Nanobody variants against the transcriptional regulator TrmB

The starting design is a 123-residue nanobody that sets all three CDR loops against the sugar-specific transcriptional regulator TrmB from Methanosarcinaceae.

Target sequence: MQKENAEILDEQSKQIIELLQNLGVSRTEAISIACLSCGKEITSHDIEQASGMRQPEVSIAMRPLRERGWIEERNEKKNSDKGRPVKYYKLIVPLRDIIETFEEEIRQRNKEMEETLRHLKDLKKL

Starting nanobody: EVQLLESGGGLVQPGGSLRLSCAASGFPLIFYAMSWVRQAPGKGPEWVSGIIGVRGNTYYADSVKGRFTISRDNSKNTLYLQMNSLRAEDTAVYYCARTTGSLDGEGLLILYRGQGTLVTVSS

Predicted starting complex, target first:
Amino acid sequence: MQKENAEILDEQSKQIIELLQNLGVSRTEAISIACLSCGKEITSHDIEQASGMRQPEVSIAMRPLRERGWIEERNEKKNSDKGRPVKYYKLIVPLRDIIETFEEEIRQRNKEMEETLRHLKDLKKL
Amino acid sequence: EVQLLESGGGLVQPGGSLRLSCAASGFPLIFYAMSWVRQAPGKGPEWVSGIIGVRGNTYYADSVKGRFTISRDNSKNTLYLQMNSLRAEDTAVYYCARTTGSLDGEGLLILYRGQGTLVTVSS
Repeated sequence: MQKENAEILDEQSKQIIELLQNLGVSRTEAISIACLSCGKEITSHDIEQASGMRQPEVSIAMRPLRERGWIEERNEKKNSDKGRPVKYYKLIVPLRDIIETFEEEIRQRNKEMEETLRHLKDLKKL
Repeated sequence: EVQLLESGGGLVQPGGSLRLSCAASGFPLIFYAMSWVRQAPGKGPEWVSGIIGVRGNTYYADSVKGRFTISRDNSKNTLYLQMNSLRAEDTAVYYCARTTGSLDGEGLLILYRGQGTLVTVSS
């Protein structure tokens, strides 16, 4: 068995990105979710290499995932390097839960939109 | 605007029980990681419990495992902490918090919290 160089963005991952974007998820967030869906802890550098995003773009893309509570982060100093830490990311909820979150958000938004439309229709009677 | 309002604290004897409540407004709490964090007099904050994901998986600090139960009522947008078999060392101000993700409190950051509710366990 060859030493595993994990293929972070395989063909299934690319399909996941496309489908998430169709749901209205930003491209950088969708890429980040797909990269992390492997279930292993990965570095910001790993995400850069797999996705083509630059480090500032990765940092920005992680913000919504962090604020949702879907990822853990840690910093680890590379040995003798000048104290610049390597940042690691790990998804701590399964992709299934992320998808269900989007599903529930869509349901809530649709319900609100229907209520708004009903209210608008009632105003036309004035 | 995110607001969290804790209630239900008070004075209780060792072995007693309390239920803390946290009314959340400005966001649906089901979509975010929520925690209870406590701070005893003269100590730093201590993560107590968290609930993560729409399915509501729950996690606990070893010090409270088996005694405390975190839960939520999504229709009321309210988070709860049922505290049983209370001990003197549970005395603290308890904060409801929206946090970053952590399964054990390590590296957890508090993004928003309430003003806290005081729990005093004393004979």

All structures and binding effects here are computed and would need experiments to confirm them. Residues are numbered sequentially along each chain, not by an antibody scheme.

In CDR1, Phe31 lies on a target helix, Tyr32 rests against target Arg68, and Ala33 forms a backbone hydrogen bond with that arginine. In CDR2, Val54 and Arg55 meet the same helix as Phe31, around target Asp97. CDR3 places Thr100 on target Arg66, Leu103 on target Ile92 and Leu111 on target Glu67. Each step mutates the working design, meaning the best so far, and is compared with it.

Relative to the starting design, is p.Phe31Arg predicted to bind more tightly or more loosely? More loosely. The binder's phenyl ring covers target Thr101, Glu104, Glu105 and Gln108. Arginine gains a salt bridge to Glu105 but leaves the rest, suggesting that broad packing along this helix is worth more than the charge pair. Phe31 stays.

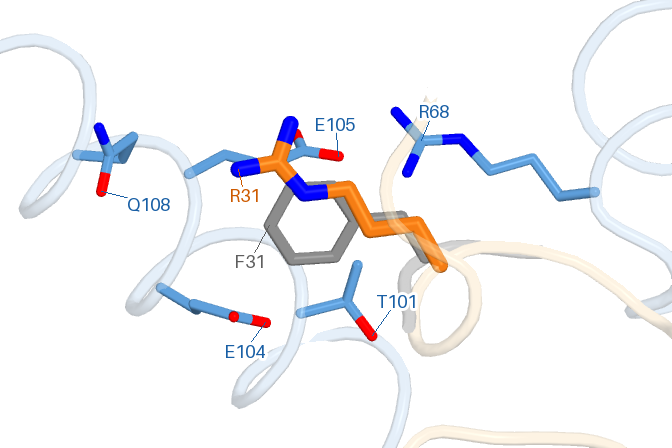
The p.Phe31Arg site, with the old side chain gray, the new one orange, and target Arg68, Thr101, Glu104, Glu105 and Gln108 blue. Only one of the repeated predictions is pictured each time, with dashes for its possible hydrogen bonds; the discussion ignores those that don't recur across predictions.

Would you expect p.Thr100Ser to loosen the binder's hold? No, the predicted hold tightens. Serine only grazes target Arg66 and Gly69, where threonine pressed against Arg66, but neighboring binder Gly101 gains a backbone hydrogen bond with target Ile71. Removing the methyl group may let CDR3 settle against that strand. Ser100 joins the working design.

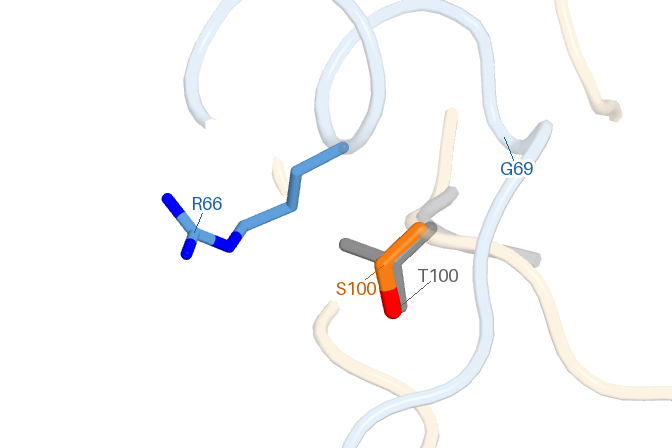
The p.Thr100Ser site beside target Arg66 and Gly69.

Is p.Gly53Tyr + p.Leu109Phe + p.Leu111Arg modelled as a better, worse or equivalent binder? Far worse. Beforehand, binder Gly53 and Leu109 brush target Val93 and Arg66, respectively, while binder Leu111 leans on target Glu67. The variant has no reliable placement. Larger side chains may crowd the interface, but no single mutation can be blamed, and all are dropped.

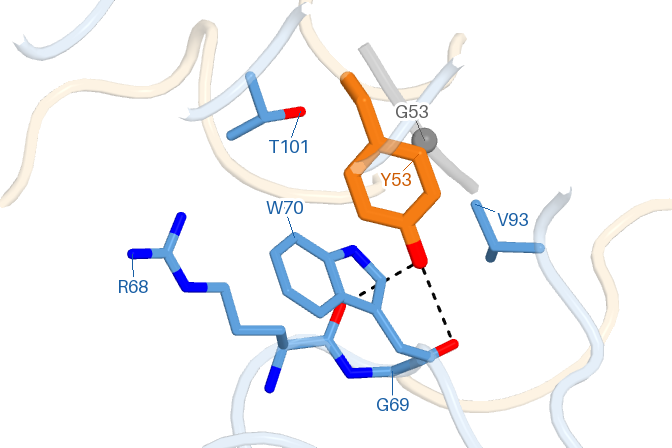
The p.Gly53Tyr site among target Arg68, Gly69, Trp70, Val93 and Thr101.

Against the working design, is p.Arg55Thr a tighter or looser binder in the prediction? Much looser. Arg55 in CDR2 forms salt bridges with target Asp97 and Glu100, despite the like charge of target Arg96 nearby. With threonine, no convincing complex emerges. A short, neutral side chain presumably cannot engage those acids, so Arg55 remains.

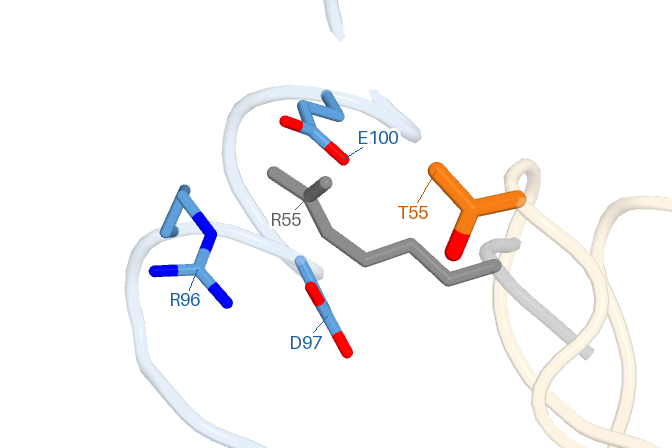
The p.Arg55Thr site with target Arg96, Asp97 and Glu100.

Should p.Ser100Trp be expected to loosen the hold? Yes, the computed loss is large. Binder Ser100 lightly touches target Arg66 and Gly69, whereas tryptophan leaves the nanobody's position uncertain. The bulky indole probably keeps CDR3 from approaching the target strand, consistent with serine outperforming threonine. Serine is kept.

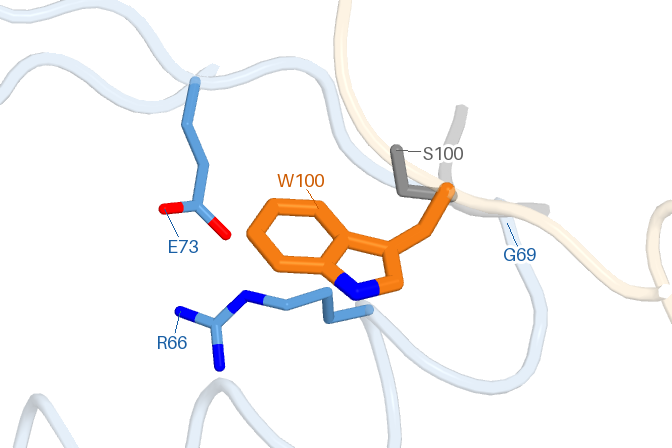
The p.Ser100Trp site near target Arg66, Gly69 and Glu73.

How does p.Tyr32Ala rate in predicted binding: better, worse or equivalent? Worse. Binder Tyr32 lies against target Glu67 and Arg68, while alanine scarcely reaches Arg68. Binder Ala33 also loses its backbone bond to Arg68 and its contact with target Gly69, and binder Val54 leaves target Asp97. A new hydrogen bond from binder Arg98 to the target Glu67 backbone apparently cannot compensate. The ring seems to help seat CDR1, and it stays.

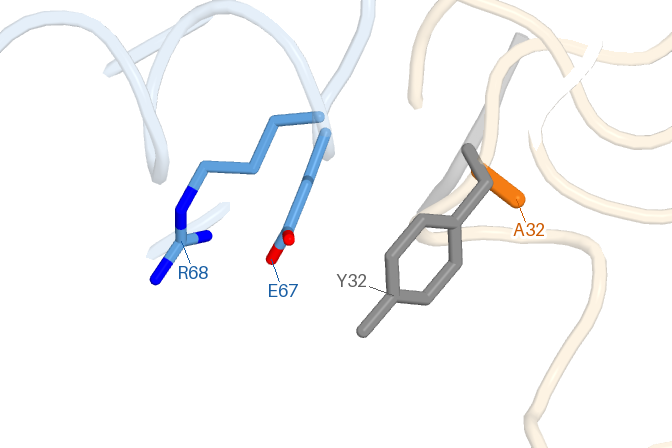
The p.Tyr32Ala site facing target Glu67 and Arg68.

Compared with the working design, does p.Tyr32Trp give tighter or looser modelled binding? Far looser. Tyrosine's fit against target Glu67 and Arg68 gives way to an arrangement too uncertain to interpret. An aromatic ring alone appears insufficient: tryptophan may be too wide, or the hydroxyl may matter. The mutation is discarded.

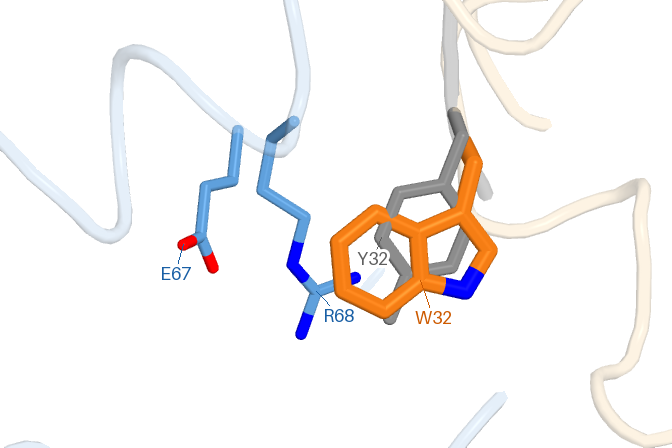
The p.Tyr32Trp site with target Glu67 and Arg68.

Would you expect p.Arg98Ala + p.Gly101Asp + p.Leu111Ile to weaken the grip? Yes, predicted binding falls sharply. In the working CDR3, Arg98 skims target Glu67, Leu111 rests on it, and Gly101 bonds to the target Ile71 backbone. The variant cannot be placed with confidence. Aspartate might disturb that pairing or repel target Glu72, though its effect cannot be separated from the others. None is retained.

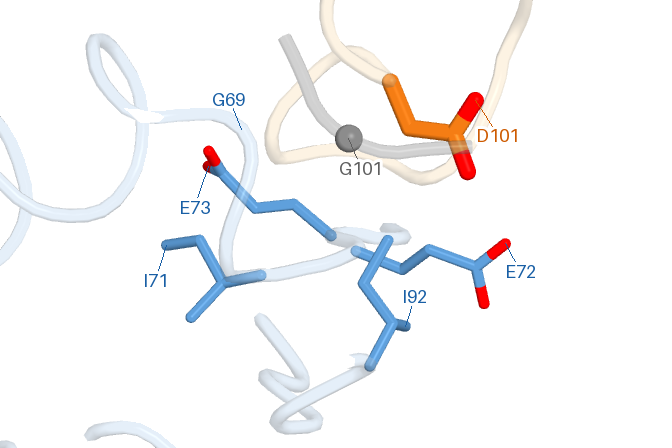
The p.Gly101Asp site, laid onto the earlier design's pose, with target Gly69, Ile71, Glu72, Glu73 and Ile92.

Is p.Val54Pro computed to be better, worse or equivalent? About equivalent. In this CDR2 position, valine and proline both sit against target Asp97 and Glu100. Either compact, nonpolar side chain seems adequate on this stretch of helix. With no clear gain, the working design keeps valine.

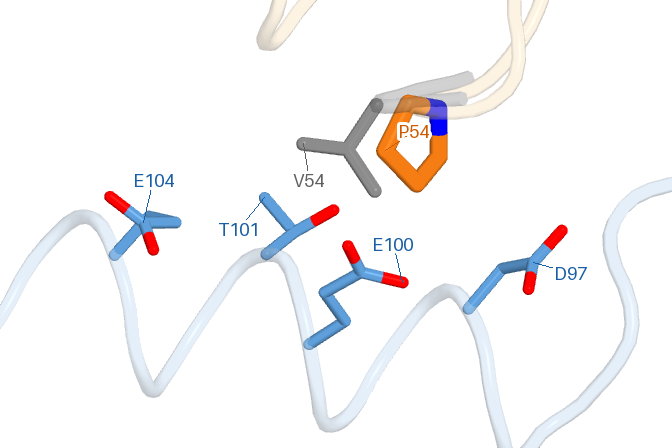
The p.Val54Pro site beside target Asp97, Glu100, Thr101 and Glu104.

Does p.Ser100Phe + p.Ser102Phe + p.Leu103Gln make predicted binding tighter or looser? Much looser. The binder's serines make only glancing contacts, while its Leu103 nestles against target Ile92 and hydrogen-bonds through its backbone to target Glu72. No dependable complex is found for the variant. Added bulk and the loss of a hydrophobic side chain could both contribute, and the set is rejected.

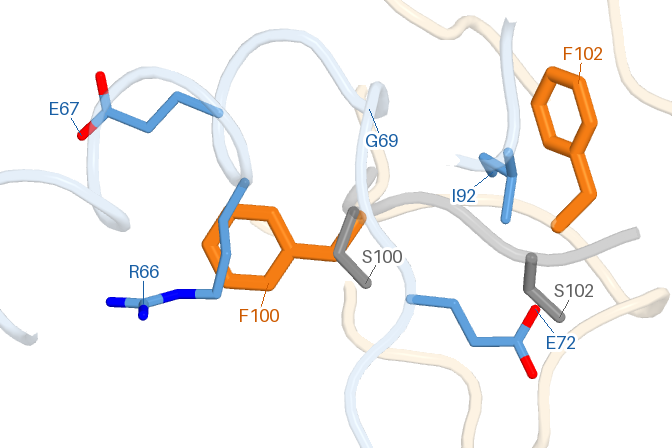
The p.Ser100Phe + p.Ser102Phe sites with target Arg66, Glu67, Gly69, Glu72 and Ile92.

Is p.Tyr32Arg + p.Ser100Gly + p.Gly101Thr expected to loosen the hold? Yes, severely in the model, which offers no trustworthy binding geometry. The mutations remove the ring lying on target Glu67 and Arg68, the serine beside target Arg66 and Gly69, and the glycine paired with target Ile71. Both CDR1 and CDR3 may be unsettled, but the individual effects are unknown. The working design is unchanged.

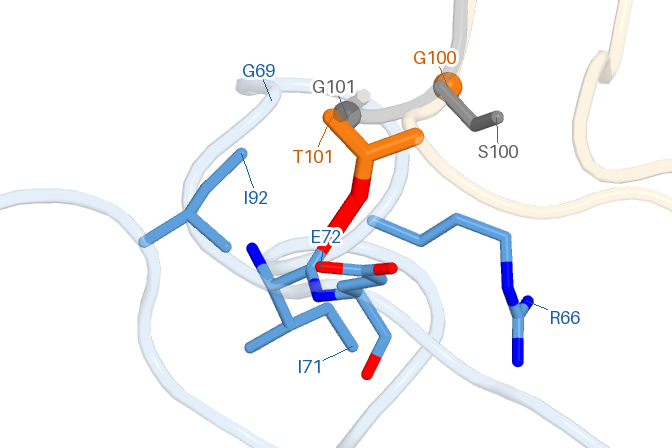
The p.Ser100Gly + p.Gly101Thr sites with target Arg66, Gly69, Ile71, Glu72 and Ile92.

Does p.Glu106Arg yield a better, worse or equivalent predicted binder? A better one. Neither residue at this CDR3 position touches the target steadily, so direct contacts do not explain it. Reversing the charge may suit a site rich in acidic residues. Elsewhere, binder Ile52 gains contact with target Val93, binder Val54 shifts from target Asp97 to Glu104, and binder Arg98 bonds to the target Glu67 backbone. Binder Arg55 loses its packing against target Asp97, and binder Leu103 its bond to target Glu72. Arg106 is carried forward alongside Ser100.

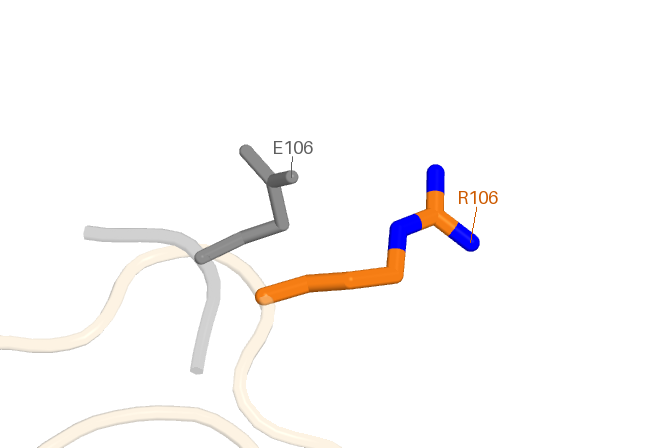
The p.Glu106Arg site, with no target residue close enough to draw.

Relative to this working design, is p.Tyr32Lys modelled as tighter or looser? Far looser. Lysine only brushes target Glu67 and Arg68, which tyrosine covers, and binder Tyr112 also loses its packing against Glu67. A flexible chain probably replaces a flat ring poorly, and its charge may be unwelcome near target Arg68. Tyr32 remains.

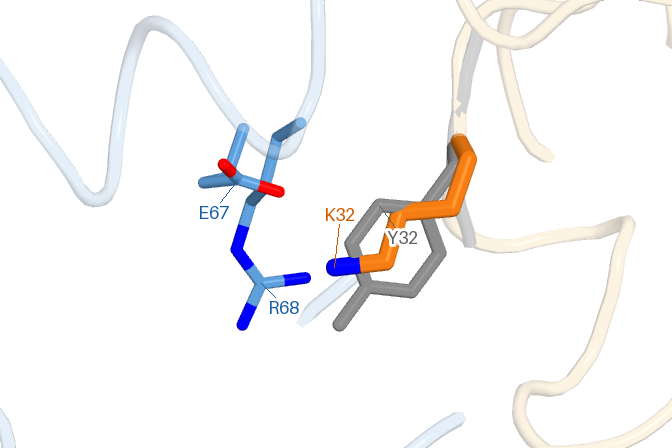
The p.Tyr32Lys site next to target Glu67 and Arg68.

Would you expect p.Tyr32Glu to slacken the hold? Yes, the predicted loss is large. Glutamate could in principle pair with target Arg68, but it also faces acidic target Glu67, and the variant finds no credible position. Since both charges fare badly, tyrosine's shape seems the likelier requirement. The mutation is dropped.

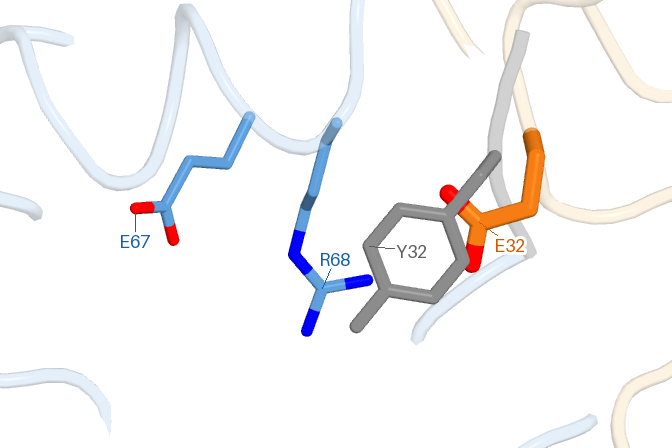
The p.Tyr32Glu site alongside target Glu67 and Arg68.

How does p.Arg55Lys + p.Arg98Pro + p.Tyr112Asn rate in computed binding: better, worse or equivalent? Far worse. In the working design, binder Arg55 forms a salt bridge with target Glu100. Target Glu67 is held by binder Arg98, through a salt bridge and a hydrogen bond, and by binder Tyr112, through packing and a hydrogen bond. The variant's interface is unresolved. Losing the hold on Glu67 or distorting CDR3 with proline are plausible causes, and none of the mutations is kept.

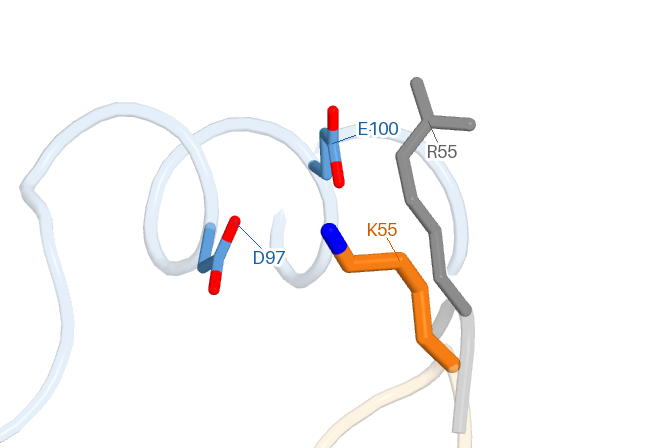
The p.Arg55Lys site with target Asp97 and Glu100.

On its own, is p.Arg55Lys a tighter or looser binder in the model? Neither; predicted affinity roughly matches the working design. Lysine preserves the salt bridge to target Glu100, so a long, positive side chain appears sufficient. This suggests that the preceding loss involves one or both of the CDR3 mutations. Arg55 stays.

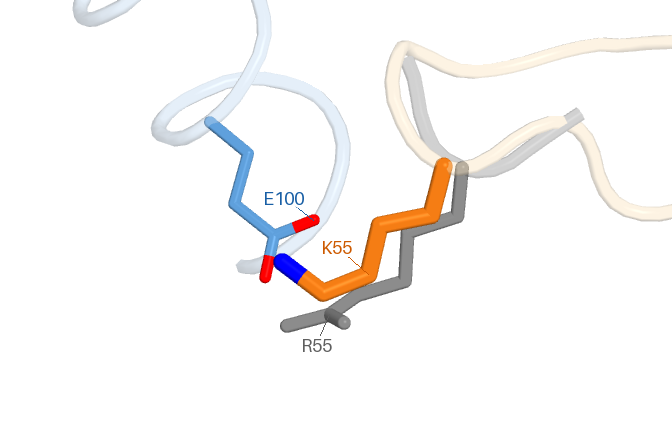
The p.Arg55Lys site opposite target Glu100.

Would you expect p.Arg98Lys + p.Ser102Gly + p.Gly107Asn to loosen the hold? No, it tightens in the prediction. Binder Lys98 keeps the salt bridge to target Glu67 and lies against it, though arginine's bond to the backbone is gone. Binder Gly102, like the serine, hardly touches the target. Binder Asn107 adds packing and a hydrogen bond with target Glu72, where glycine had no lasting contact. Binder Ser100 settles onto target Arg66 and Gly69, while binder Tyr112 releases target Glu67. The asparagine may contribute, but the gain belongs to the set, which is adopted whole.

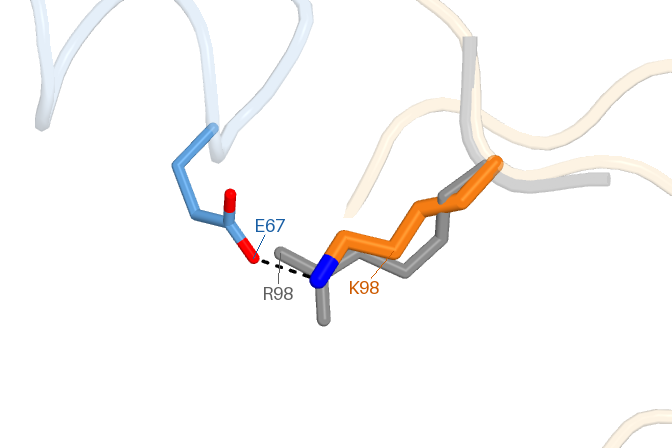
The p.Arg98Lys site beside target Glu67.

The best design overall carries p.Arg98Lys + p.Thr100Ser + p.Ser102Gly + p.Glu106Arg + p.Gly107Asn. It is predicted to bind far better than the start, with a confidently modelled interface.

Final nanobody: EVQLLESGGGLVQPGGSLRLSCAASGFPLIFYAMSWVRQAPGKGPEWVSGIIGVRGNTYYADSVKGRFTISRDNSKNTLYLQMNSLRAEDTAVYYCAKTSGGLDGRNLLILYRGQGTLVTVSS

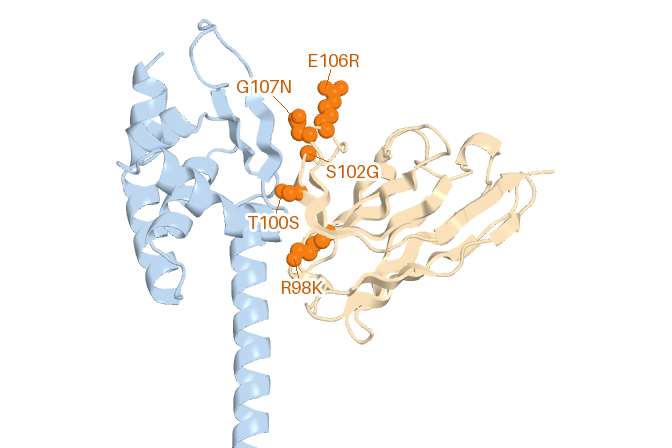
The whole final complex, with the target pale blue, the binder pale orange, and side chains that differ from the start as orange spheres.

In CDR1, the predictions favor aromatic packing: Phe31 along the target helix from Thr101 to Gln108, and binder Tyr32 against target Glu67 and Arg68, next to the backbone bond made by binder Ala33. In CDR2, they accept compact valine or proline at position 54 and favor arginine or lysine at 55 to reach target Glu100.

In CDR3, they favor a small serine at 100 followed by Gly101, both hydrogen-bonded to the target Ile71 backbone in the final model. Around them, binder Lys98 pairs with target Glu67, binder Asn107 with target Glu72, and the binder's leucines at 103, 109 and 111 supply packing, although these were never varied singly. Arginine is preferred to glutamate at binder position 106, even without steady contact.

The predictions disfavor trading binder Phe31 for arginine, replacing binder Tyr32 with a small, charged or larger aromatic residue, putting a short neutral side chain at 55, or adding bulk at 100. Overall, this target appears to want well-fitted rings, a CDR3 backbone free to approach its strand, and positive charge placed where it costs no aromatic packing.